# Reshaping a minibinder against a DUF1876 protein

The starting design is an 88-residue minibinder that lays its β-strands against a DUF1876 domain-containing protein from Coralloluteibacterium.

Target: MTERFTRHETYEDYAITIRAHRAEADAAWELRVDIANPEGVRCMPAQRIANVEGASREDVAEVGLEQARILVYEFQKYGLEHQSRPPAED

Starting design: MRIRKASSARFRNKNGNIRVRIYLNKIRSGGRTYYAIIFIYTNADADDDDIDVRVYVYTRGRVRARIYARIKKRRLRAFILLVLLLLQ

A model of the two together, with the target as the first chain:
């Protein structure tokens, strides 16, 4: 059975959403990381992390949350505004 | 060493249009798993030879290292390989 869970965090007024899934109980997780700015608009391409392992769902989600926090920090510090549609996933 | 291609997109800042390439690498060292995020910034509007590279190494809930460099484009591959080698 496919397992799924979602976690949300607000970081520096950005909305982070982690969506995780795995095909079965002993499989590794795949994460999708979505980040929206304080206006609720997606401000960077959705990110994917494959083959995440962890002792708990919280441990697994933390991998994606830390990636998202780093992305927010970097984009704020570099003053970035996204100009084009998100790139294709590859 | 396995380098996973992540994403790229164009952004704008006060100095103009930039292209950001983002790589994520999973690193196993000492029985622990680390992740390295590599940001590569290039000027989208010009043939600029200099690029900014920023590397973050993290584990669950903690950034362990931050590496910043401004290098020539032709040295990018060697710099990335050196950084990843030193982290192993």
């Amino acid at each position: 059975m496919t397992e799924r869970f979602t976690r949300h965090e607000t970081y520096e007024d950005y909305a982070i959403t982690i969506r995780a899934h795995r095909a079965e109980a002993d499989a590794a997780w795949e994460l999708r990381v979505d980040i929206a700015n304080p206006e609720g608009v997606r401000c960077m391409p959705a990110q994917r992390i494959a083959n995440v392992e962890g002792a708990s769902r919280e441990d697994v989600a933390e991998v994606g949350l830390e990636q998202a926090r780093i992305l927010v920090y970097e984009f704020q510090k570099y003053g970035l505004e996204h100009q084009s549609r998100p790139p294709a996933e590859d | 060493m396995r380098i996973r291609k992540a994403s790229s997109a164009r952004f704008r800042n006060k100095n103009g249009n930039i292209r950001v390439r983002i790589y994520l690498n999973k690193i196993r060292s000492g029985g622990r798993t680390y992740y390295a995020i590599i940001f590569i910034y290039t000027n989208a509007d010009a043939d600029d030879d200099d690029i900014d590279v920023r590397v973050y190494v993290y584990t669950r809930g903690r950034v362990r290292a931050r590496i910043y460099a401004r290098i020539k484009k032709r040295r990018l591959r060697a710099f990335i390989l050196l950084v990843l080698l030193l982290l192993q």

The binder's third and fourth strands cover a target helix that includes Val63, Ile70, Glu74 and Tyr78. Its first strand forms backbone hydrogen bonds with target Glu81 and Gln83. All structures and binding outcomes here are model predictions, with no assay behind them.

Each candidate makes one change to the binder and is compared with the reference, the best design so far.

## 1. p.Arg54Met

Arg54, on the binder's fourth strand, forms a salt bridge with target Glu74. With methionine, the design is far less likely to bind, by the model. No reliable pose emerges, perhaps because a neutral side chain cannot balance the glutamate's charge. The starting design remains the reference.

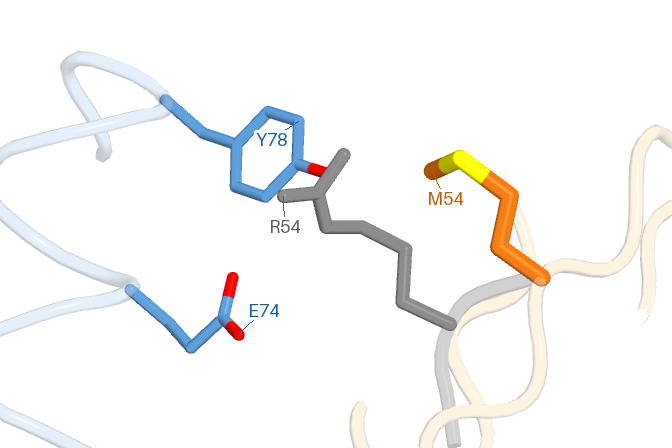
p.Arg54Met near target Glu74 and Tyr78, with the old side chain gray, the new one orange and target residues blue. Throughout, dashed lines are the polar contacts of just the one model drawn; the description keeps to bonds found in a majority of the models.

## 2. p.Ala9Phe

On the first strand, binder Ala9 only grazes target Pro45 and His82. The model rates this candidate more likely to bind, and it becomes the reference. The new ring packs against target Met44, Pro45 and Pro87, probably filling a nonpolar space that a methyl group cannot. The pose shifts, and binder Ser8 and Arg10 gain hydrogen bonds and a salt bridge, respectively, to target Asp90.

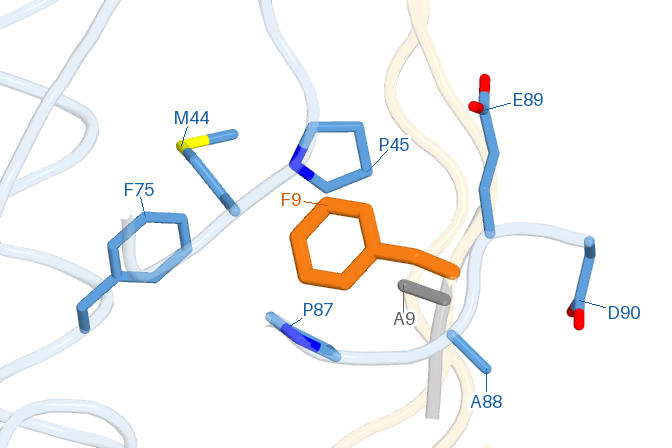
p.Ala9Phe with target Met44, Pro45, Pro87 and Asp90.

## 3. p.Gly61Ser

Binder Gly61 sits in a loop, brushing target Glu62, Glu66 and Arg69. Serine leaves the design about as likely to bind, by the model. It finds no lasting partner, suggesting a peripheral position, and is not kept.

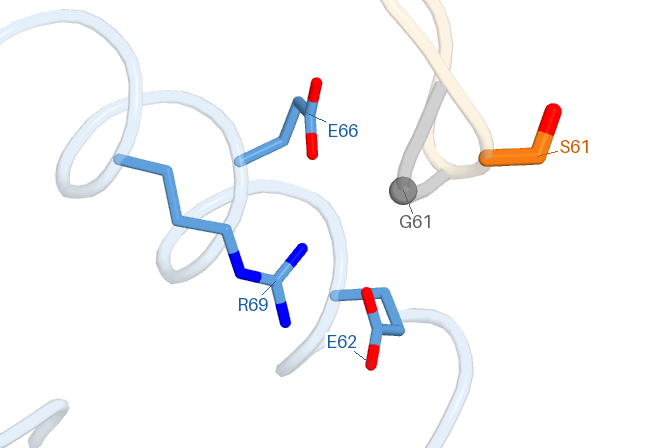
p.Gly61Ser near target Glu62, Glu66 and Arg69.

## 4. p.Arg10Leu

The binder's Arg10 now pairs with target Asp90. Leucine makes binding less likely in the prediction, so arginine stays. The new side chain has no stable target contact, and neighbouring Phe9 loses target Met44. The salt bridge may help hold this strand in place.

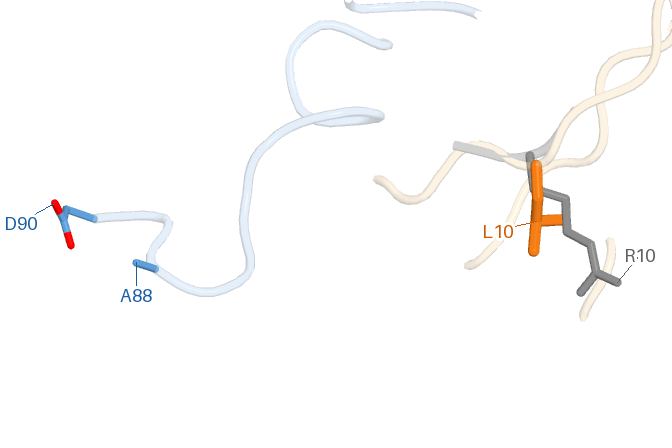
p.Arg10Leu beside target Ala88 and Asp90.

## 5. p.Asp52Ser

Asp52, on the binder's fourth strand, hydrogen-bonds to target Tyr78. This candidate is less likely to bind, by the model, and is dropped. Serine scarcely meets the tyrosine, and is probably too short to replace a carboxylate as its partner.

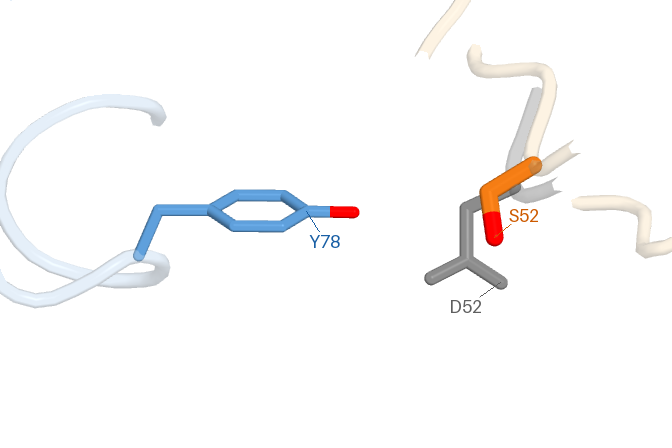
p.Asp52Ser beside target Tyr78.

## 6. p.Val63Ala

The binder's own Val63, on its fifth strand, rests against target Ile70. The predicted chance of binding hardly moves, and the reference stands. Alanine just brushes target Glu66. Binder Arg60 loses its salt bridge to target Asp59, while binder Tyr58 gains a hydrogen bond to the target backbone, possibly an even trade.

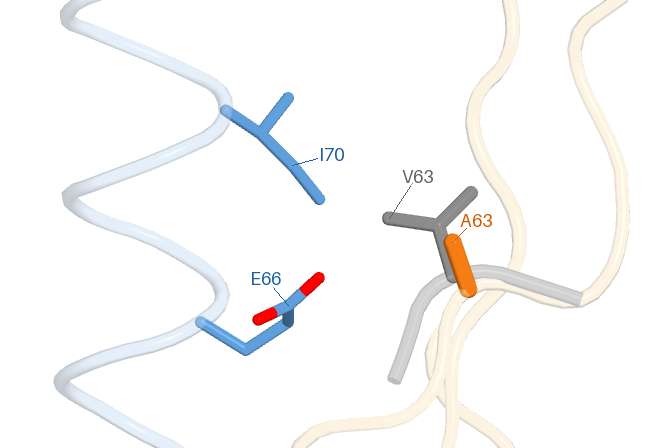
p.Val63Ala near target Glu66 and Ile70.

## 7. p.Tyr56Lys

Binder Tyr56, on the fourth strand, lies against target Ile70, Tyr73 and Glu74 and hydrogen-bonds to that glutamate. By the model, the lysine version is far less likely to bind, so it is discarded.

Lysine does form a salt bridge with Glu74, but the pose shifts, binder Arg54 loses its own bridge, and binder Asp52 lets go of target Tyr78. A complementary charge seems a poor substitute for a ring that both packs and hydrogen-bonds.

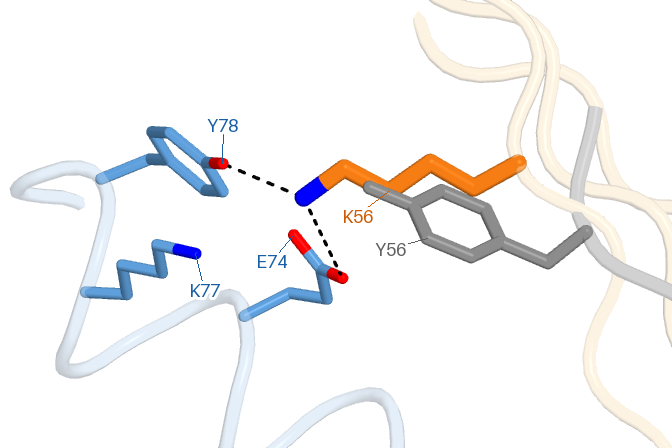
p.Tyr56Lys with target Glu74, Lys77 and Tyr78, the old binder overlaid on the new pose.

## 8. p.Arg62Gln

On the fifth strand, binder Arg62 has only a glancing contact with target Glu66. The model finds glutamine neither more nor less likely to bind, and it is not adopted. The contact stays just as faint, so the charge apparently contributes little.

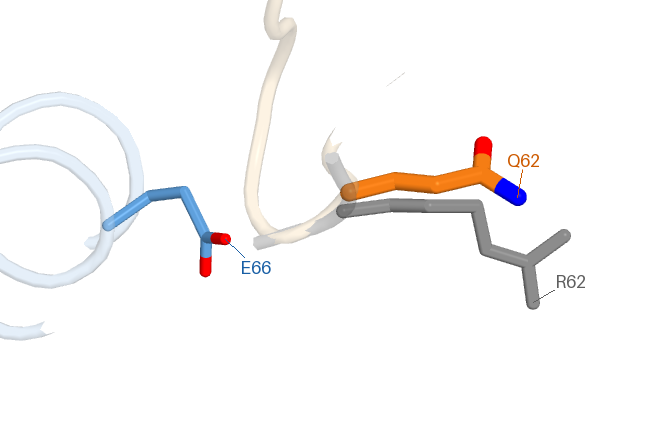
p.Arg62Gln near target Glu66.

## 9. p.Arg54Met

This change returns with Phe9 in the binder. Here Arg54 packs against target Glu74 and Tyr78, besides forming its salt bridge. The candidate is less likely to bind, by the model, and arginine is retained. Methionine hardly reaches Glu74, which again suggests that a long side chain needs a positive tip here.

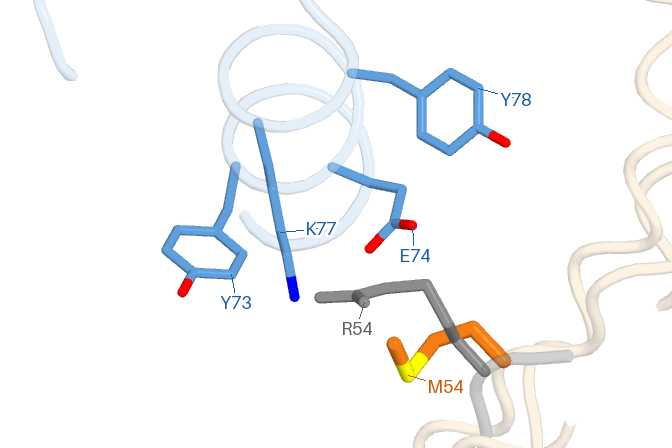
p.Arg54Met among target Tyr73, Glu74, Lys77 and Tyr78.

## 10. p.Phe39Leu

From the third strand, binder Phe39 presses on target Ile70, Leu71 and Glu74. The model judges the leucine version more likely to bind, making it the new reference.

Leucine packs only against Glu74, but hydrogen bonds form elsewhere: binder Arg12 to the backbone of target Glu81, and binder Tyr58 to that of target Val63. A smaller side chain may let the sheet settle better against the helix.

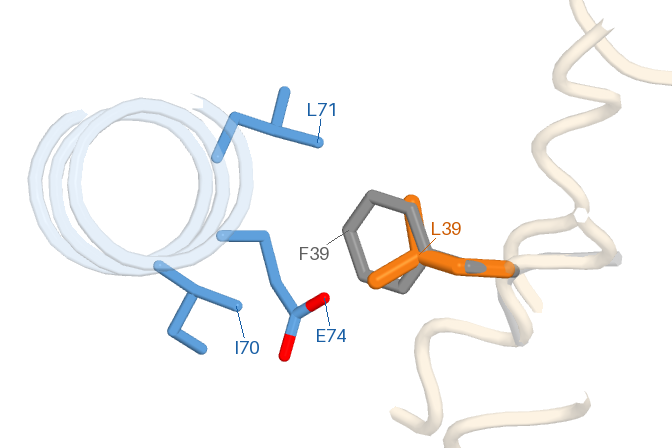
p.Phe39Leu facing target Ile70, Leu71 and Glu74.

## 11. p.Phe9Ala

In this reference, binder Phe9 nestles against target Met44, Pro45, Phe75 and Pro87. Restoring alanine leaves the design less likely to bind, by the model, so phenylalanine stays. Alanine retains only Pro45, and binder Ser8, Arg10 and Arg19 lose bonds to target Asp90. The ring probably helps organize this whole corner.

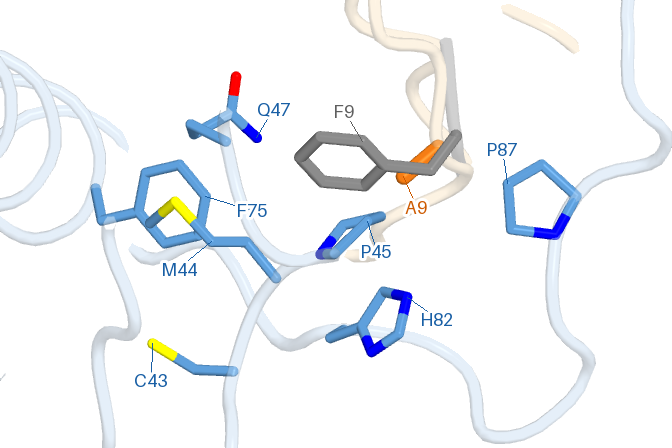
p.Phe9Ala with target Met44, Pro45, Phe75 and Pro87.

## 12. p.Phe9Tyr

Tyrosine adds a hydroxyl to the same binder ring, within the same nonpolar patch. Binding is predicted to be less likely, and the change is set aside. Tyr9 keeps target Met44 and Pro45 and hydrogen-bonds to Gln47, but gives up Phe75 and Pro87. Binder Ser7 loses its own bond to Gln47, so accommodating the hydroxyl may cost more than it brings.

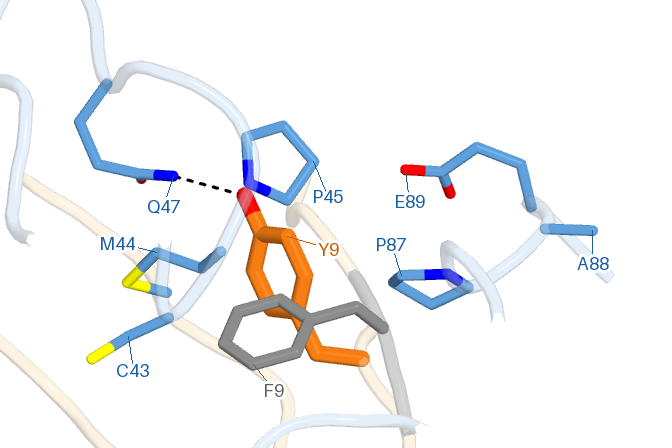
p.Phe9Tyr with target Met44, Pro45, Gln47 and Pro87.

## 13. p.Phe9Glu

Next, a negative charge replaces the ring that binder Phe9 sets among the target's Met44 and prolines. The model considers this candidate less likely to bind, and the reference holds. Glutamate packs only on target Pro45, and the binder loses bonds to target Asp90, as with alanine. New contacts from binder Arg10 and Phe11 apparently cannot replace the nonpolar bulk.

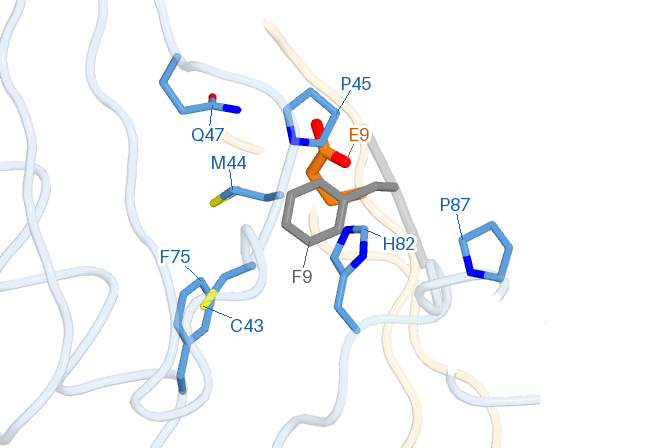
p.Phe9Glu with target Met44, Pro45, Phe75 and Pro87.

## 14. p.Tyr58Asp

Binder Tyr58, on the fourth strand, covers target Val63, Glu66, Gln67 and Ile70 and hydrogen-bonds to the Val63 backbone. With aspartate the design is far less likely to bind, by the model, and is rejected. The short side chain merely skims Glu66, and binder Arg60 loses packing on target Asp59 and Glu62. Lost coverage and repulsion from this acidic stretch probably both contribute.

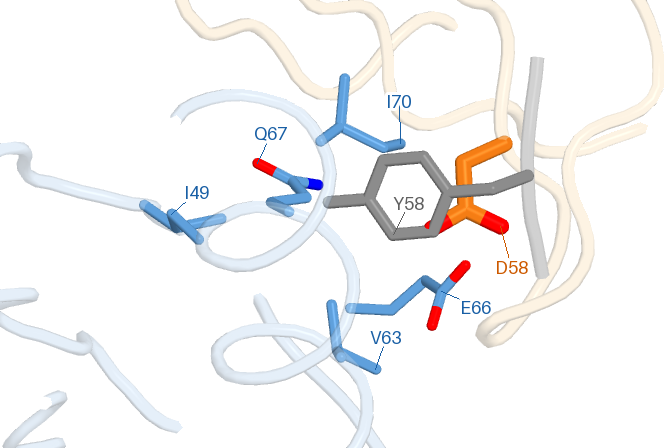
p.Tyr58Asp with target Val63, Glu66, Gln67 and Ile70.

## 15. p.Ile22Met

On the second strand, binder Ile22 lightly touches target Gln47 and Leu71. Methionine comes out less likely to bind in the model and is not carried forward. It packs against both residues, yet binder Arg12 loses its backbone bond to target Glu81. The local contacts do not explain the result.

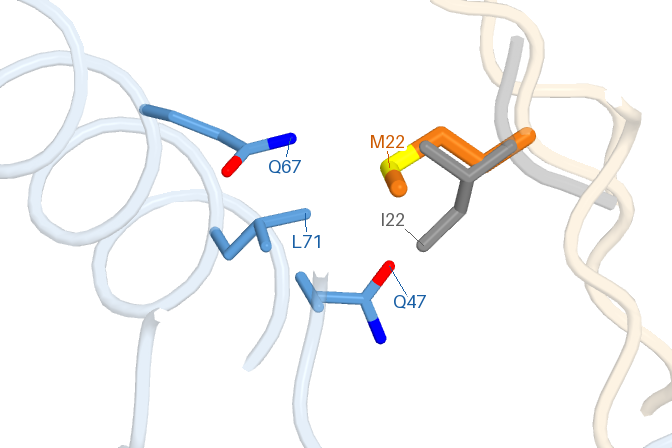
p.Ile22Met near target Gln47, Gln67 and Leu71.

## 16. p.Phe11Leu

Binder Phe11, on the first strand, packs against target Phe75, Tyr78 and Leu80. This candidate is more likely to bind, by the model, and takes over as the reference.

Leucine keeps Phe75 and Leu80, exchanging Tyr78 for target Gln83 and Pro87. Binder Phe9 loses Phe75, but binder Ser7 and Ser8 gain hydrogen bonds to target Glu89. The smaller, branched side chain may let the target's tail fit more closely.

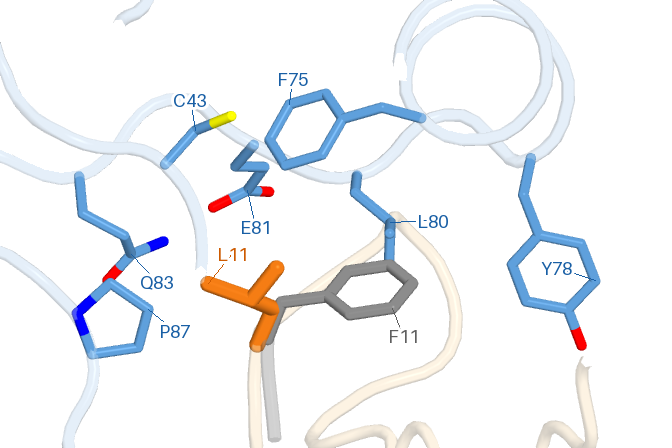
p.Phe11Leu among target Phe75, Tyr78, Leu80, Gln83 and Pro87.

## 17. p.Leu39Phe

Binder Leu39 rests on target Glu74, and this change restores the original ring with Leu11 now present. The model finds the result far less likely to bind, so leucine stays. Phenylalanine touches target Ile70, Leu71, Glu74 and Phe75, but the binder's hydrogen bonds to target Glu89 disappear. Extra bulk here again seems to compromise the fit elsewhere.

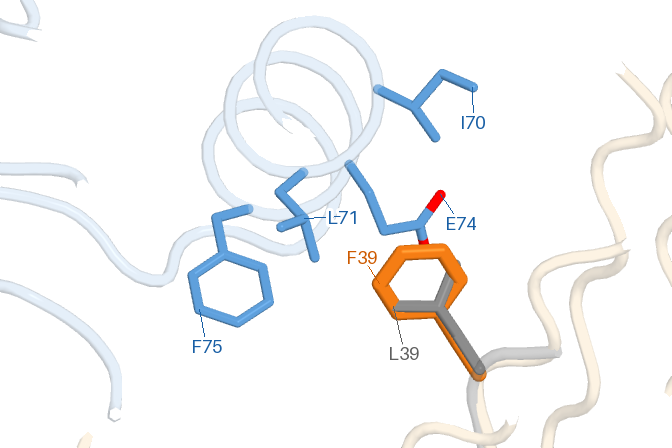
p.Leu39Phe facing target Ile70, Leu71, Glu74 and Phe75.

## 18. p.Tyr35Glu

On the third strand, binder Tyr35 leans on target Val63. Glutamate makes the design far less likely to bind, by the model, and is dropped. It makes no sustained contact, the pose shifts, and the binder loses Leu24's packing on target Ile49 and the bonds to target Glu89. A charge probably suits this nonpolar spot poorly.

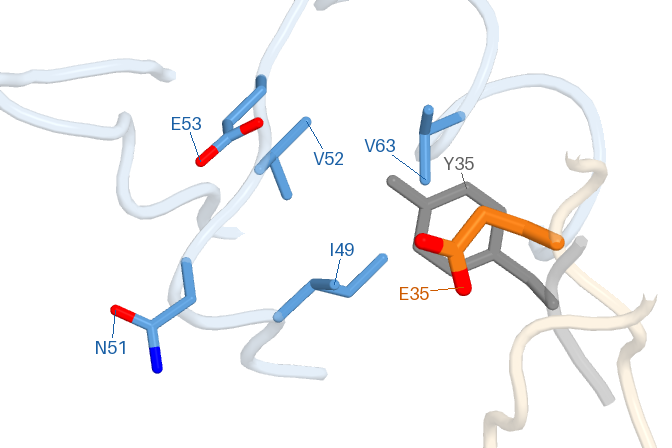
p.Tyr35Glu near target Ile49, Glu53 and Val63.

## 19. p.Met1Arg

Met1, at the binder's N-terminus, has no persistent target contact. Arginine is about equally likely to bind, by the model, and is not kept. It also finds no partner, as expected away from the interface.

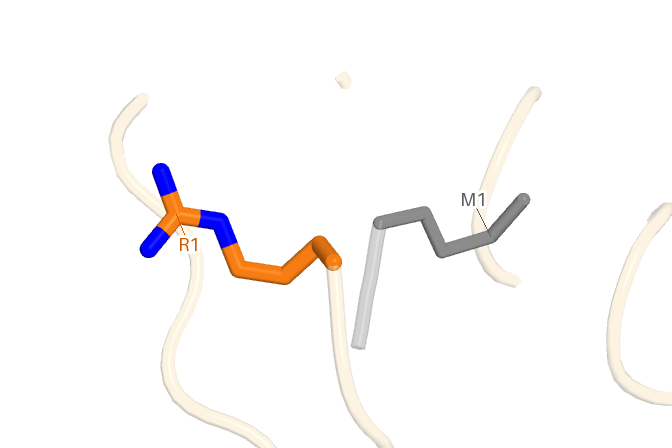
p.Met1Arg, with no target residue close enough to show.

## What this target wants from a binder

The best design is candidate 16, which carries p.Ala9Phe, p.Phe39Leu and p.Phe11Leu. By the model, it is far more likely to bind than the starting design, and its interface is confidently predicted.

Final design: MRIRKASSFRLRNKNGNIRVRIYLNKIRSGGRTYYAIILIYTNADADDDDIDVRVYVYTRGRVRARIYARIKKRRLRAFILLVLLLLQ

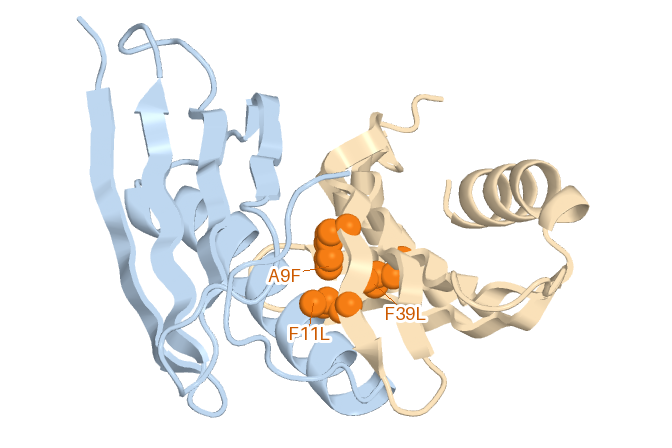
The final complex, with the target pale blue, the binder pale orange and side chains that differ from the start as orange spheres.

The predictions favor nonpolar side chains of the right size. Binder position 9 does best with phenylalanine against target Met44, Pro45 and Pro87, ahead of alanine, tyrosine or glutamate. Positions 11 and 39 prefer leucine to phenylalanine, facing the target's Phe75–Leu80 patch and its helix, respectively.

Along that helix, the predictions favor keeping binder Tyr35, Tyr56 and Tyr58, with Arg54 paired to target Glu74 and Asp52 to target Tyr78. Binder Arg10 is worth keeping for target Asp90. Positions 1, 61, 62 and 63 tolerate the changes tried.

The model disfavors trading those tyrosines for the charged residues tested, or removing the charges at 10, 52 and 54. Extra contact alone is no guide: binder Met22 and Phe39 both touch more of the target, yet both make predicted binding less likely.